The target is N-alpha-acetyltransferase 50: MKGSRIELGDVTPHNIKQLKRLNQVIFPVSYNDKFYKDVLEVGELAKLAYFNDIAVGAVCCRVDHSQNQKRLYIMTLGCLAPYRRLGIGTKMLNHVLNICEKDGTFDNIY

The starting binder is a nanobody, numbered sequentially along its chain: EVQLVESGGGVVQPGGSLRLSCAASGFTFSSYRDSWVRQAPGKGPEWVSSIYPLSDATLYADSVKGRFTISRDNSKNTLYLQMNSLRPEDTALYYCAKEEGGNEPKLYSSQGTLVTVSS

Co-folded model of the target and the binder:
Amino acid sequence: MKGSRIELGDVTPHNIKQLKRLNQVIFPVSYNDKFYKDVLEVGELAKLAYFNDIAVGAVCCRVDHSQNQKRLYIMTLGCLAPYRRLGIGTKMLNHVLNICEKDGTFDNIY
Amino acid sequence: EVQLVESGGGVVQPGGSLRLSCAASGFTFSSYRDSWVRQAPGKGPEWVSSIYPLSDATLYADSVKGRFTISRDNSKNTLYLQMNSLRPEDTALYYCAKEEGGNEPKLYSSQGTLVTVSS
Repeated sequence: MKGSRIELGDVTPHNIKQLKRLNQVIFPVSYNDKFYKDVLEVGELAKLAYFNDIAVGAVCCRVDHSQNQKRLYIMTLGCLAPYRRLGIGTKMLNHVLNICEKDGTFDNIY
Repeated sequence: EVQLVESGGGVVQPGGSLRLSCAASGFTFSSYRDSWVRQAPGKGPEWVSSIYPLSDATLYADSVKGRFTISRDNSKNTLYLQMNSLRPEDTALYYCAKEEGGNEPKLYSSQGTLVTVSS
């Protein structure tokens, strides 16, 4: 389909405010400053999603070491309501699953 | 008070279909993640499927991929699991779990509905 380009981009200190604004629109709850500080430290386990160069969604994860296991926790996974059902959420989910598979040290994903 | 009530369980022959429902009440906002979990007799809980309603992303255990479909109706705050091509090993107590988002997420789970697949 023409004009249906979905791309994932890095979360950086330069765009973290964009991520925060997007999350405030997408999710019914607020996330504190520690959440966004931690997001900057997880590398590829946090991504912005773009639809035709417009930031429309995000995935944010953390790594948990609990129950003697290394687990990926998907803290947020969402996109703006008009952009749902276009495969954007699936692309973000598959991205973090693929990272965990290549890493090979994760016991579970939540 | 948050309540989760499942329905749709029963006895079905192999190859048959069932649709489970999980109606939620007492929530003031949409949940972050909804899941189906099953527990076969004498075994521990097994995650089946999840949906992230704010992205429409879905995820399935390998054992049910292609046969089960998770969905929700946000207007009814109801979670569904469409189960097709059922096998005897799908026999279990099925229950739903709903997770609120936020800095301190809360998880709510239901009592369960029995699905028996027998020839």

Every structure here, and every verdict on whether binding rises, falls or holds, is computed rather than measured.

Trial 1 makes the binder replacements S30D and S55A. Binder S30 grazes target P28, while S55 rests against target L77 and G78 and hydrogen-bonds to the L77 backbone. If we introduce both, what we expect to see is tighter binding, so this variant becomes the incumbent, the design that the next trial builds on and is compared with. D30 stays marginal, and A55 keeps the packing without the hydrogen bond. A small nonpolar group may suit this spot, although either replacement could deserve the credit.

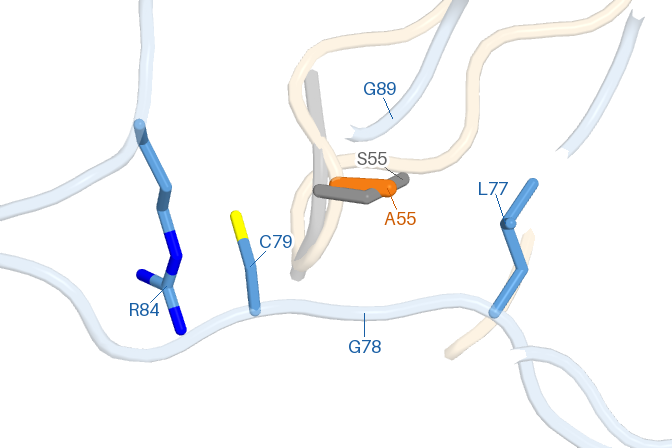
S55A beside target L77, G78 and C79, with the old side chain gray, the new one orange and target residues blue. Each close-up shows one of several predicted models, with close polar atoms joined by dashes; the discussion ignores those that don't recur across predictions.

Trial 2 pairs L54G with G101M. L54 lies against target F27 and R84, its backbone hydrogen-bonding to C79 and R84; binder G101 skims target V29 and Y31. The way I see it, the pair is a predicted loss for binding. G54 keeps only the backbone bonds, and M101 reaches target F27, P28 and V29. The added packing may not repay the missing leucine.

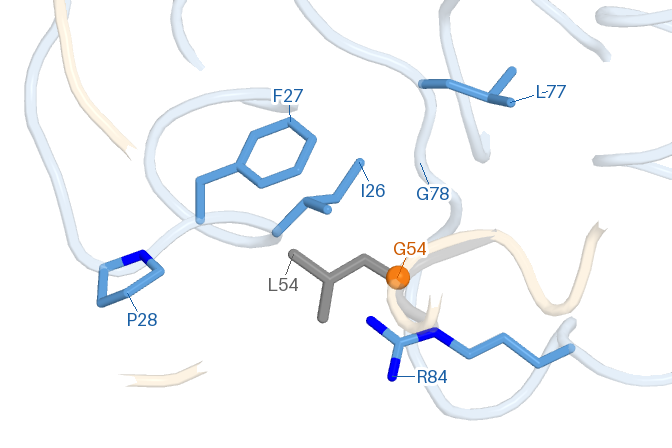
L54G near target I26, F27, P28 and R84.

Trial 3 tries Y52F and G102V. Y52 sits against target I74 and L77, and the G102 backbone hydrogen-bonds to target Y31. My guess, from the prediction, is that this weakens binding. F52 packs as before, while V102 trades the hydrogen bond for packing, and binder N103 loses hydrogen bonds to target S30 and N32. Valine may be distorting its loop.

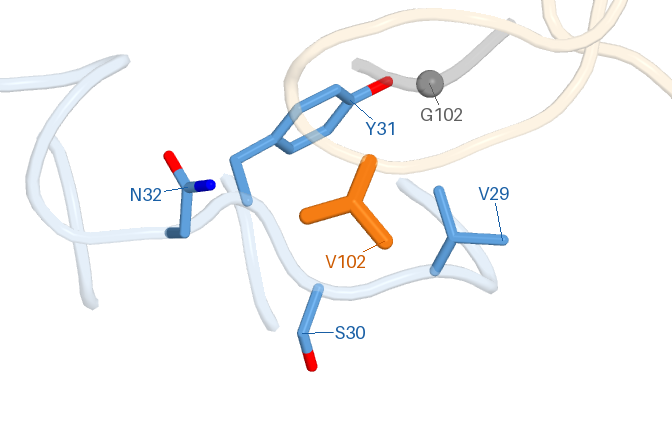
G102V beside target V29, S30, Y31 and N32.

Trial 4 combines A55K, where alanine meets target L77 and G78, with G101I, on the fringe of target V29 and Y31. Against the target, these make for a much worse predicted binder. No reliable pose emerges, so contacts cannot explain why. Large side chains may simply lack room.

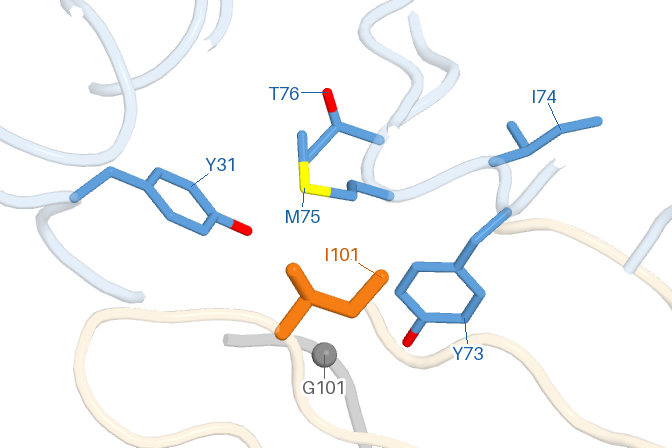
G101I with target Y31, Y73, I74, M75 and T76.

Trial 5 brings L54Q and A57Y, replacing the leucine against target F27 and R84 and the alanine against target G89. In this variant, the modelled bond with the target is far weaker than in the incumbent. The binder cannot be placed with confidence; polarity at 54 and bulk at 57 are both plausible causes.

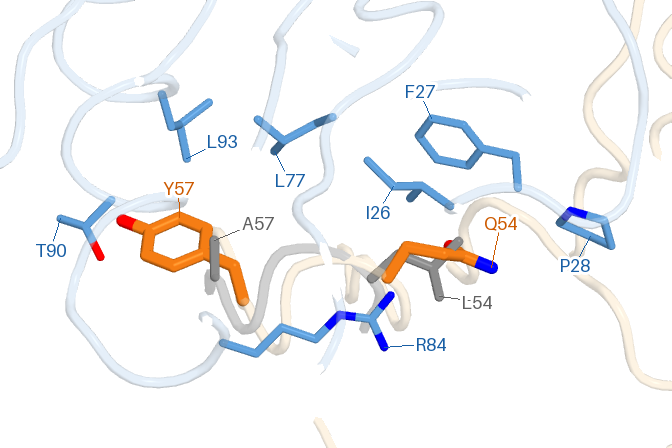
L54Q and A57Y among target F27, L77, R84, T90 and L93.

Trial 6 tests L54I and A57V at those same contacts. If we introduce them, what we expect to see is much looser binding. V57 adds target L93, but I54 loses its packing against target R84 and its backbone bond to C79. Isoleucine branches closer to the backbone than leucine, which may spoil the local geometry.

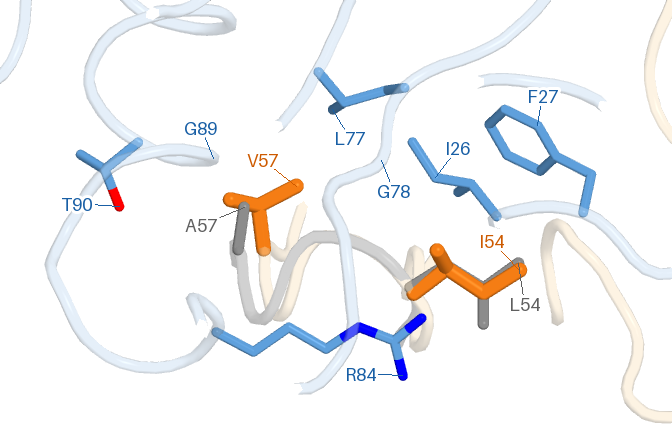
L54I and A57V among target F27, L77, R84 and G89.

Trial 7 makes R33Y and P105M. R33 only brushes target Y73 and Y110, and P105 leans on that same Y73. The way I see it, this is a large predicted loss for binding. There is no trustworthy pose to interpret, though losing a charge or proline's rigidity could matter.

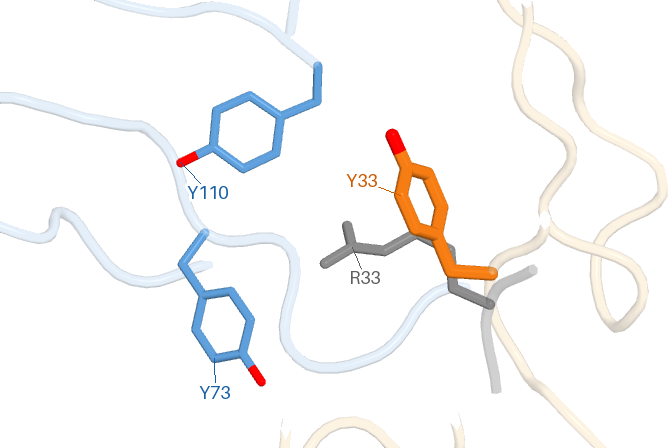
R33Y with target Y73 and Y110.

Trial 8 couples Y52A with L54Y, altering the side chains that cover target I74 and L77, and F27 and R84, respectively. My guess, following the computation, is that this greatly weakens binding. The pose is uncertain. Removing one ring could leave a gap, while adding another could crowd its neighbours.

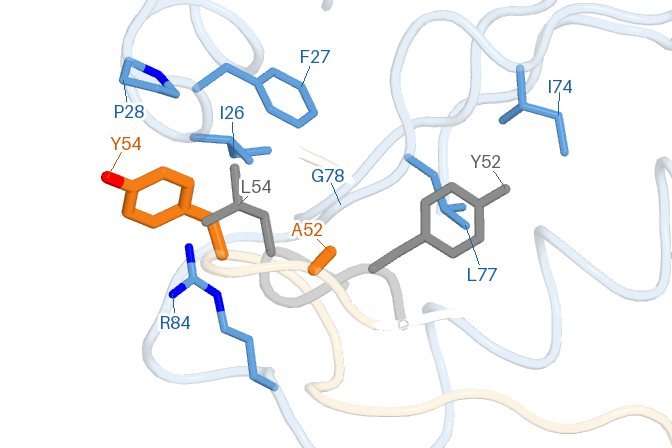
L54Y and Y52A among target F27, I74, L77 and R84.

Trial 9 uses L54F, at the contact with target F27 and R84, and G102D, at the backbone bond to target Y31. Against the target, they make for a worse predicted binder. Yet F54 adds target I26 and P28, and D102 forms a salt bridge with target R62 and a hydrogen bond with Y73. Binder Y32 meanwhile lets go of target T76, so the new contacts may come at a cost to the surrounding fit.

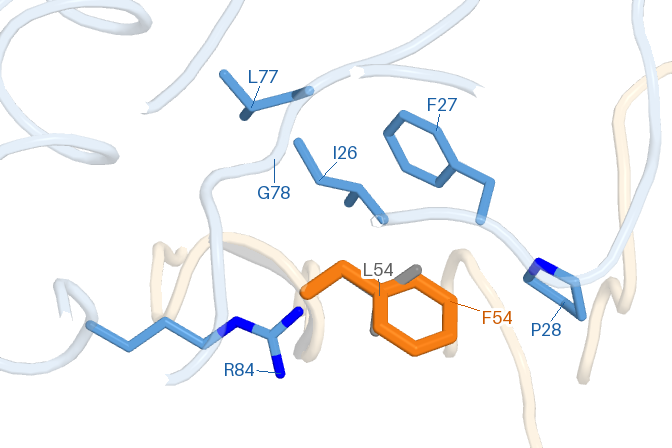
L54F near target I26, F27, P28 and R84.

Trial 10 introduces Y52T and E99R. Y52 covers target I74 and L77, and E99 hydrogen-bonds to target Y73. In this variant, the computed bond with the target is far weaker than in the incumbent, still the design from trial 1. No dependable pose results. As in trial 8, losing the ring at 52 is suspect, but so is the charge reversal.

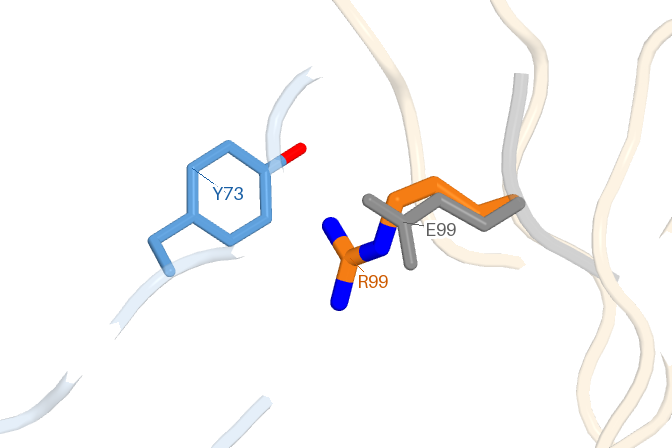
E99R beside target Y73, with the variant laid onto the earlier design's pose.

Trial 11 joins Y52F, facing target I74 and L77, with A57V, facing target G89. If we introduce both, what we expect to see is tighter binding, and this becomes the incumbent. F52 preserves the ring's packing, and V57 extends to target T90 and L93, probably covering that helix better. Binder Y32 gains target L77, and binder R33 and P45 gain hydrogen bonds to target I74 and Q67, although some loop contacts around target Y31 go. This suggests that G102V and L54I were the liabilities in trials 3 and 6.

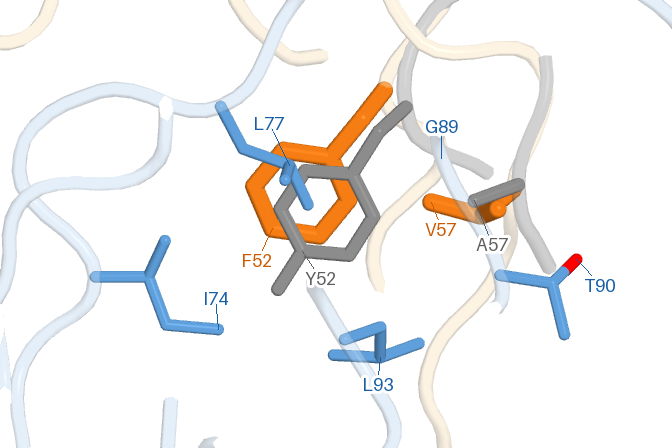
A57V and Y52F with target I74, L77, G89, T90 and L93.

Trial 12 makes L54H and G101A. L54 now nestles among target I26, F27 and R84, while G101 skirts target Y31, Y73 and M75. The way I see it, the pair is a large predicted loss for binding. H54 retains its backbone bonds but no longer packs against target R84, and A101 remains peripheral. Histidine may be too polar for this largely hydrophobic patch.

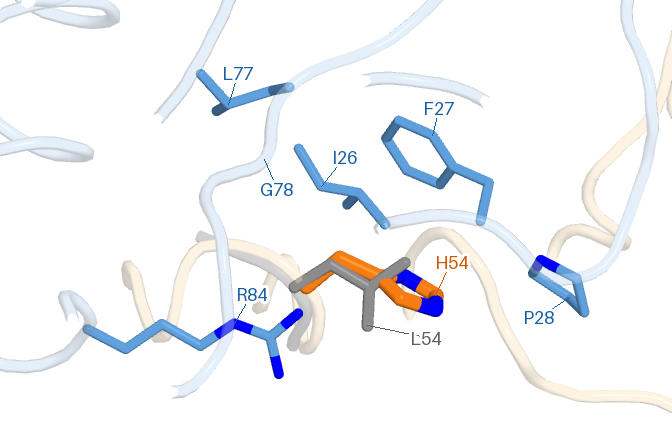
L54H near target I26, F27, P28 and R84.

Trial 13 repeats L54H at that patch, now with T58D, where threonine grazes target L93. My guess, from the prediction, is that this weakens binding. H54 keeps all of leucine's partners and D58 stays marginal, so the local contacts explain little. Elsewhere, binder Y32 loses target L77 and binder P45 loses target Q67.

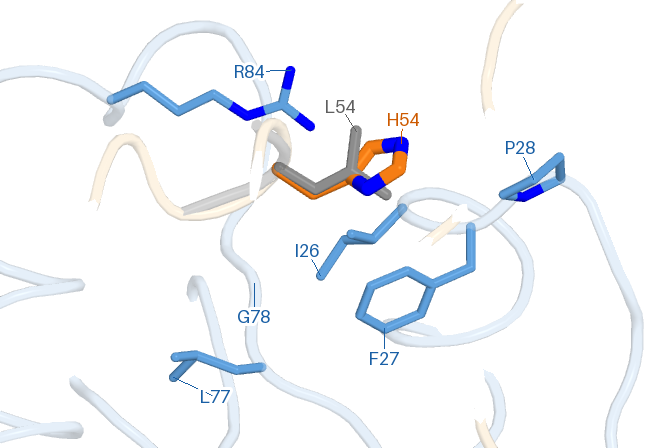
L54H with target I26, F27, L77, G78 and R84.

Trial 14 pairs Y32P with T58D, again at the edge of target L93. Binder Y32 packs against target F27, M75, T76 and L77 and hydrogen-bonds to the backbone from I74 to T76. Against the target, the pair makes for a worse predicted binder. P32 merely brushes target F27, and D58 gains nothing. Either the lost tyrosine network or the new charge could be responsible.

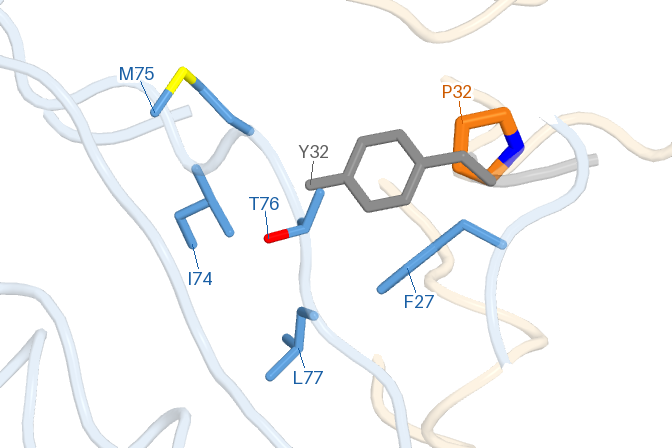
Y32P with target F27, I74, M75, T76 and L77.

Trial 15 tries D56E and L59F. D56 rests on target R85, and L59 on target L93, L97 and I109. In this variant, the modelled bond with the target is weaker than in the incumbent. E56 gains a salt bridge to target R85 and F59 adds target I74, but binder V57 loses target T90. The larger side chains may displace their neighbours.

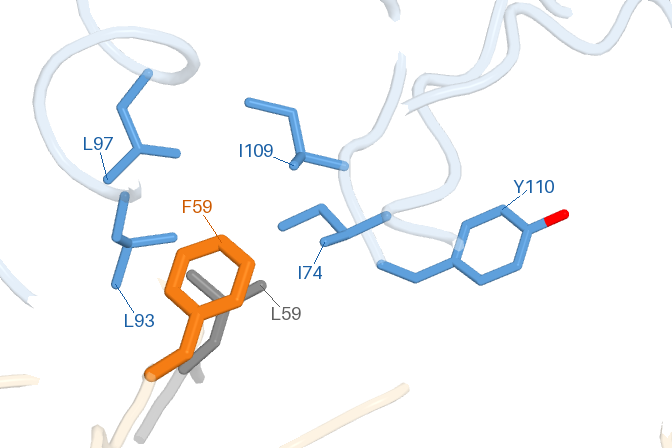
L59F among target I74, L93, L97, I109 and Y110.

Trial 16 combines L59T with G102Y. L59 spans target L93, L97 and I109, and G102 now shares a backbone hydrogen bond with target M75. If we introduce these, what we expect to see is much looser binding. T59 holds only target L93, while Y102 exchanges the backbone bond for packing against target F27, P28, V29 and Y31. Both losses may contribute.

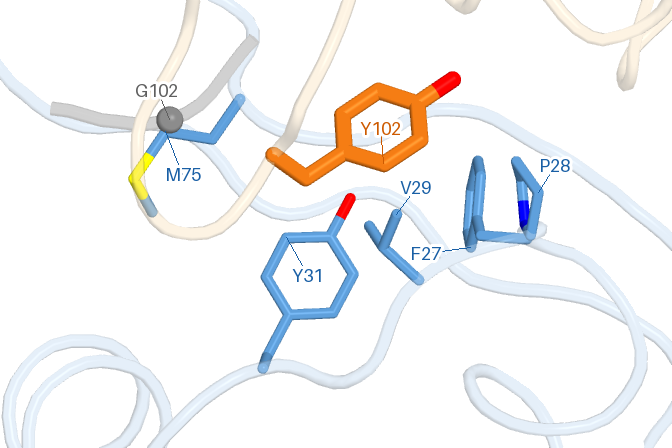
G102Y with target F27, P28, V29, Y31 and M75, the old binder laid onto the new pose.

Trial 17 makes A55S and L107F. A55 contacts target L77 and G78; L107 has no lasting target contact. The way I see it, this is a large predicted loss for binding. S55 regains its hydrogen bond to the target L77 backbone, and F107 finds no steady partner. Together with trial 1, this hints that alanine suits position 55 better, though F107 could act indirectly.

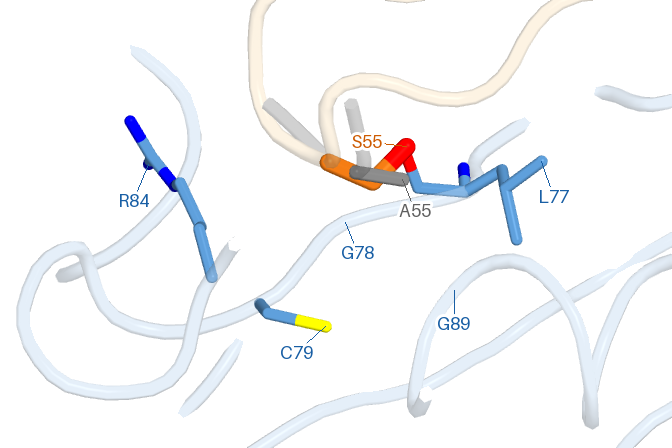
A55S beside target L77, G78 and C79.

Trial 18 joins Y32P, removing the tyrosine that lies along target F27 and I74 to L77, with L107D, outside the steady contacts. My guess, following the computation, is that this strengthens binding, and it becomes the incumbent. P32 now packs against target F27 and V29, and binder V57 reaches target L77, although binder L59 loses target L93 and L97 and binder E99 loses target Y73. Since Y32P also appears in trial 14, the accompanying replacement seems to matter, but the contacts do not clearly explain the gain.

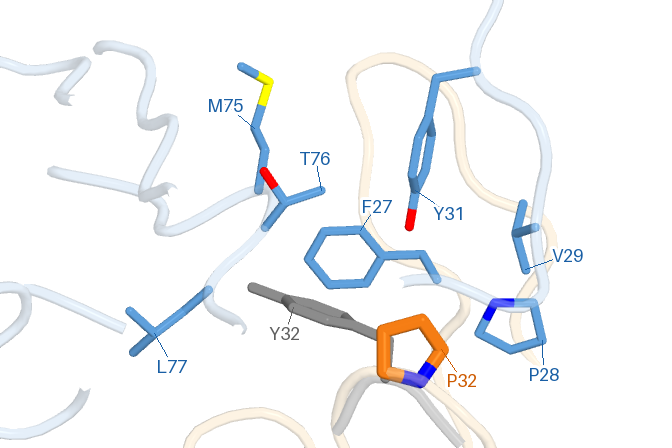
Y32P with target F27, P28, V29, M75 and T76.

This design is the best overall, predicted to bind far better than the start, and carries S30D, Y32P, Y52F, S55A, A57V and L107D: EVQLVESGGGVVQPGGSLRLSCAASGFTFDSPRDSWVRQAPGKGPEWVSSIFPLADVTLYADSVKGRFTISRDNSKNTLYLQMNSLRPEDTALYYCAKEEGGNEPKDYSSQGTLVTVSS

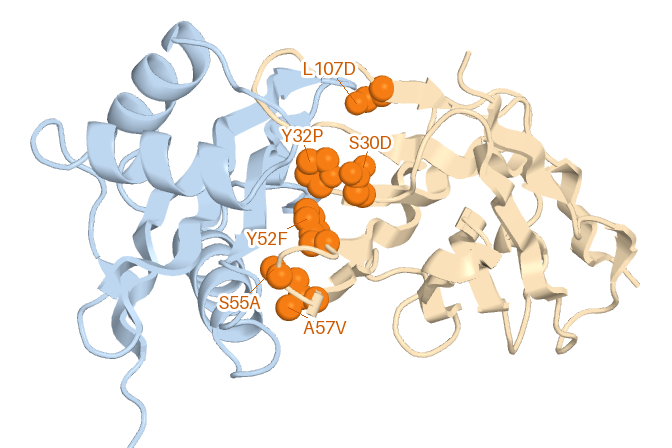
The final complex, with the target pale blue, the binder pale orange and side chains that differ from the start as orange spheres.

What does this target want? The predictions favor closely fitted nonpolar side chains on the binder: an aromatic ring at 52 against target I74 and L77, leucine at 54 against target I26, F27 and R84, alanine at 55 against target L77, and valine at 57 against the target helix at G89, T90 and L93. They also favor backbone hydrogen bonds from binder L54 to target C79 and R84, and from binder G102 to target M75. Leucine remains preferred at binder 59, and proline at binder 32 is favored alongside D107.

The predictions argue against replacing binder L54, G101 or G102, removing the ring at 52, or putting large side chains at 55 and 57, though each warning rests on paired replacements. Overall they favor a good fit over extra contacts, since several variants add packing or a salt bridge and still fall behind.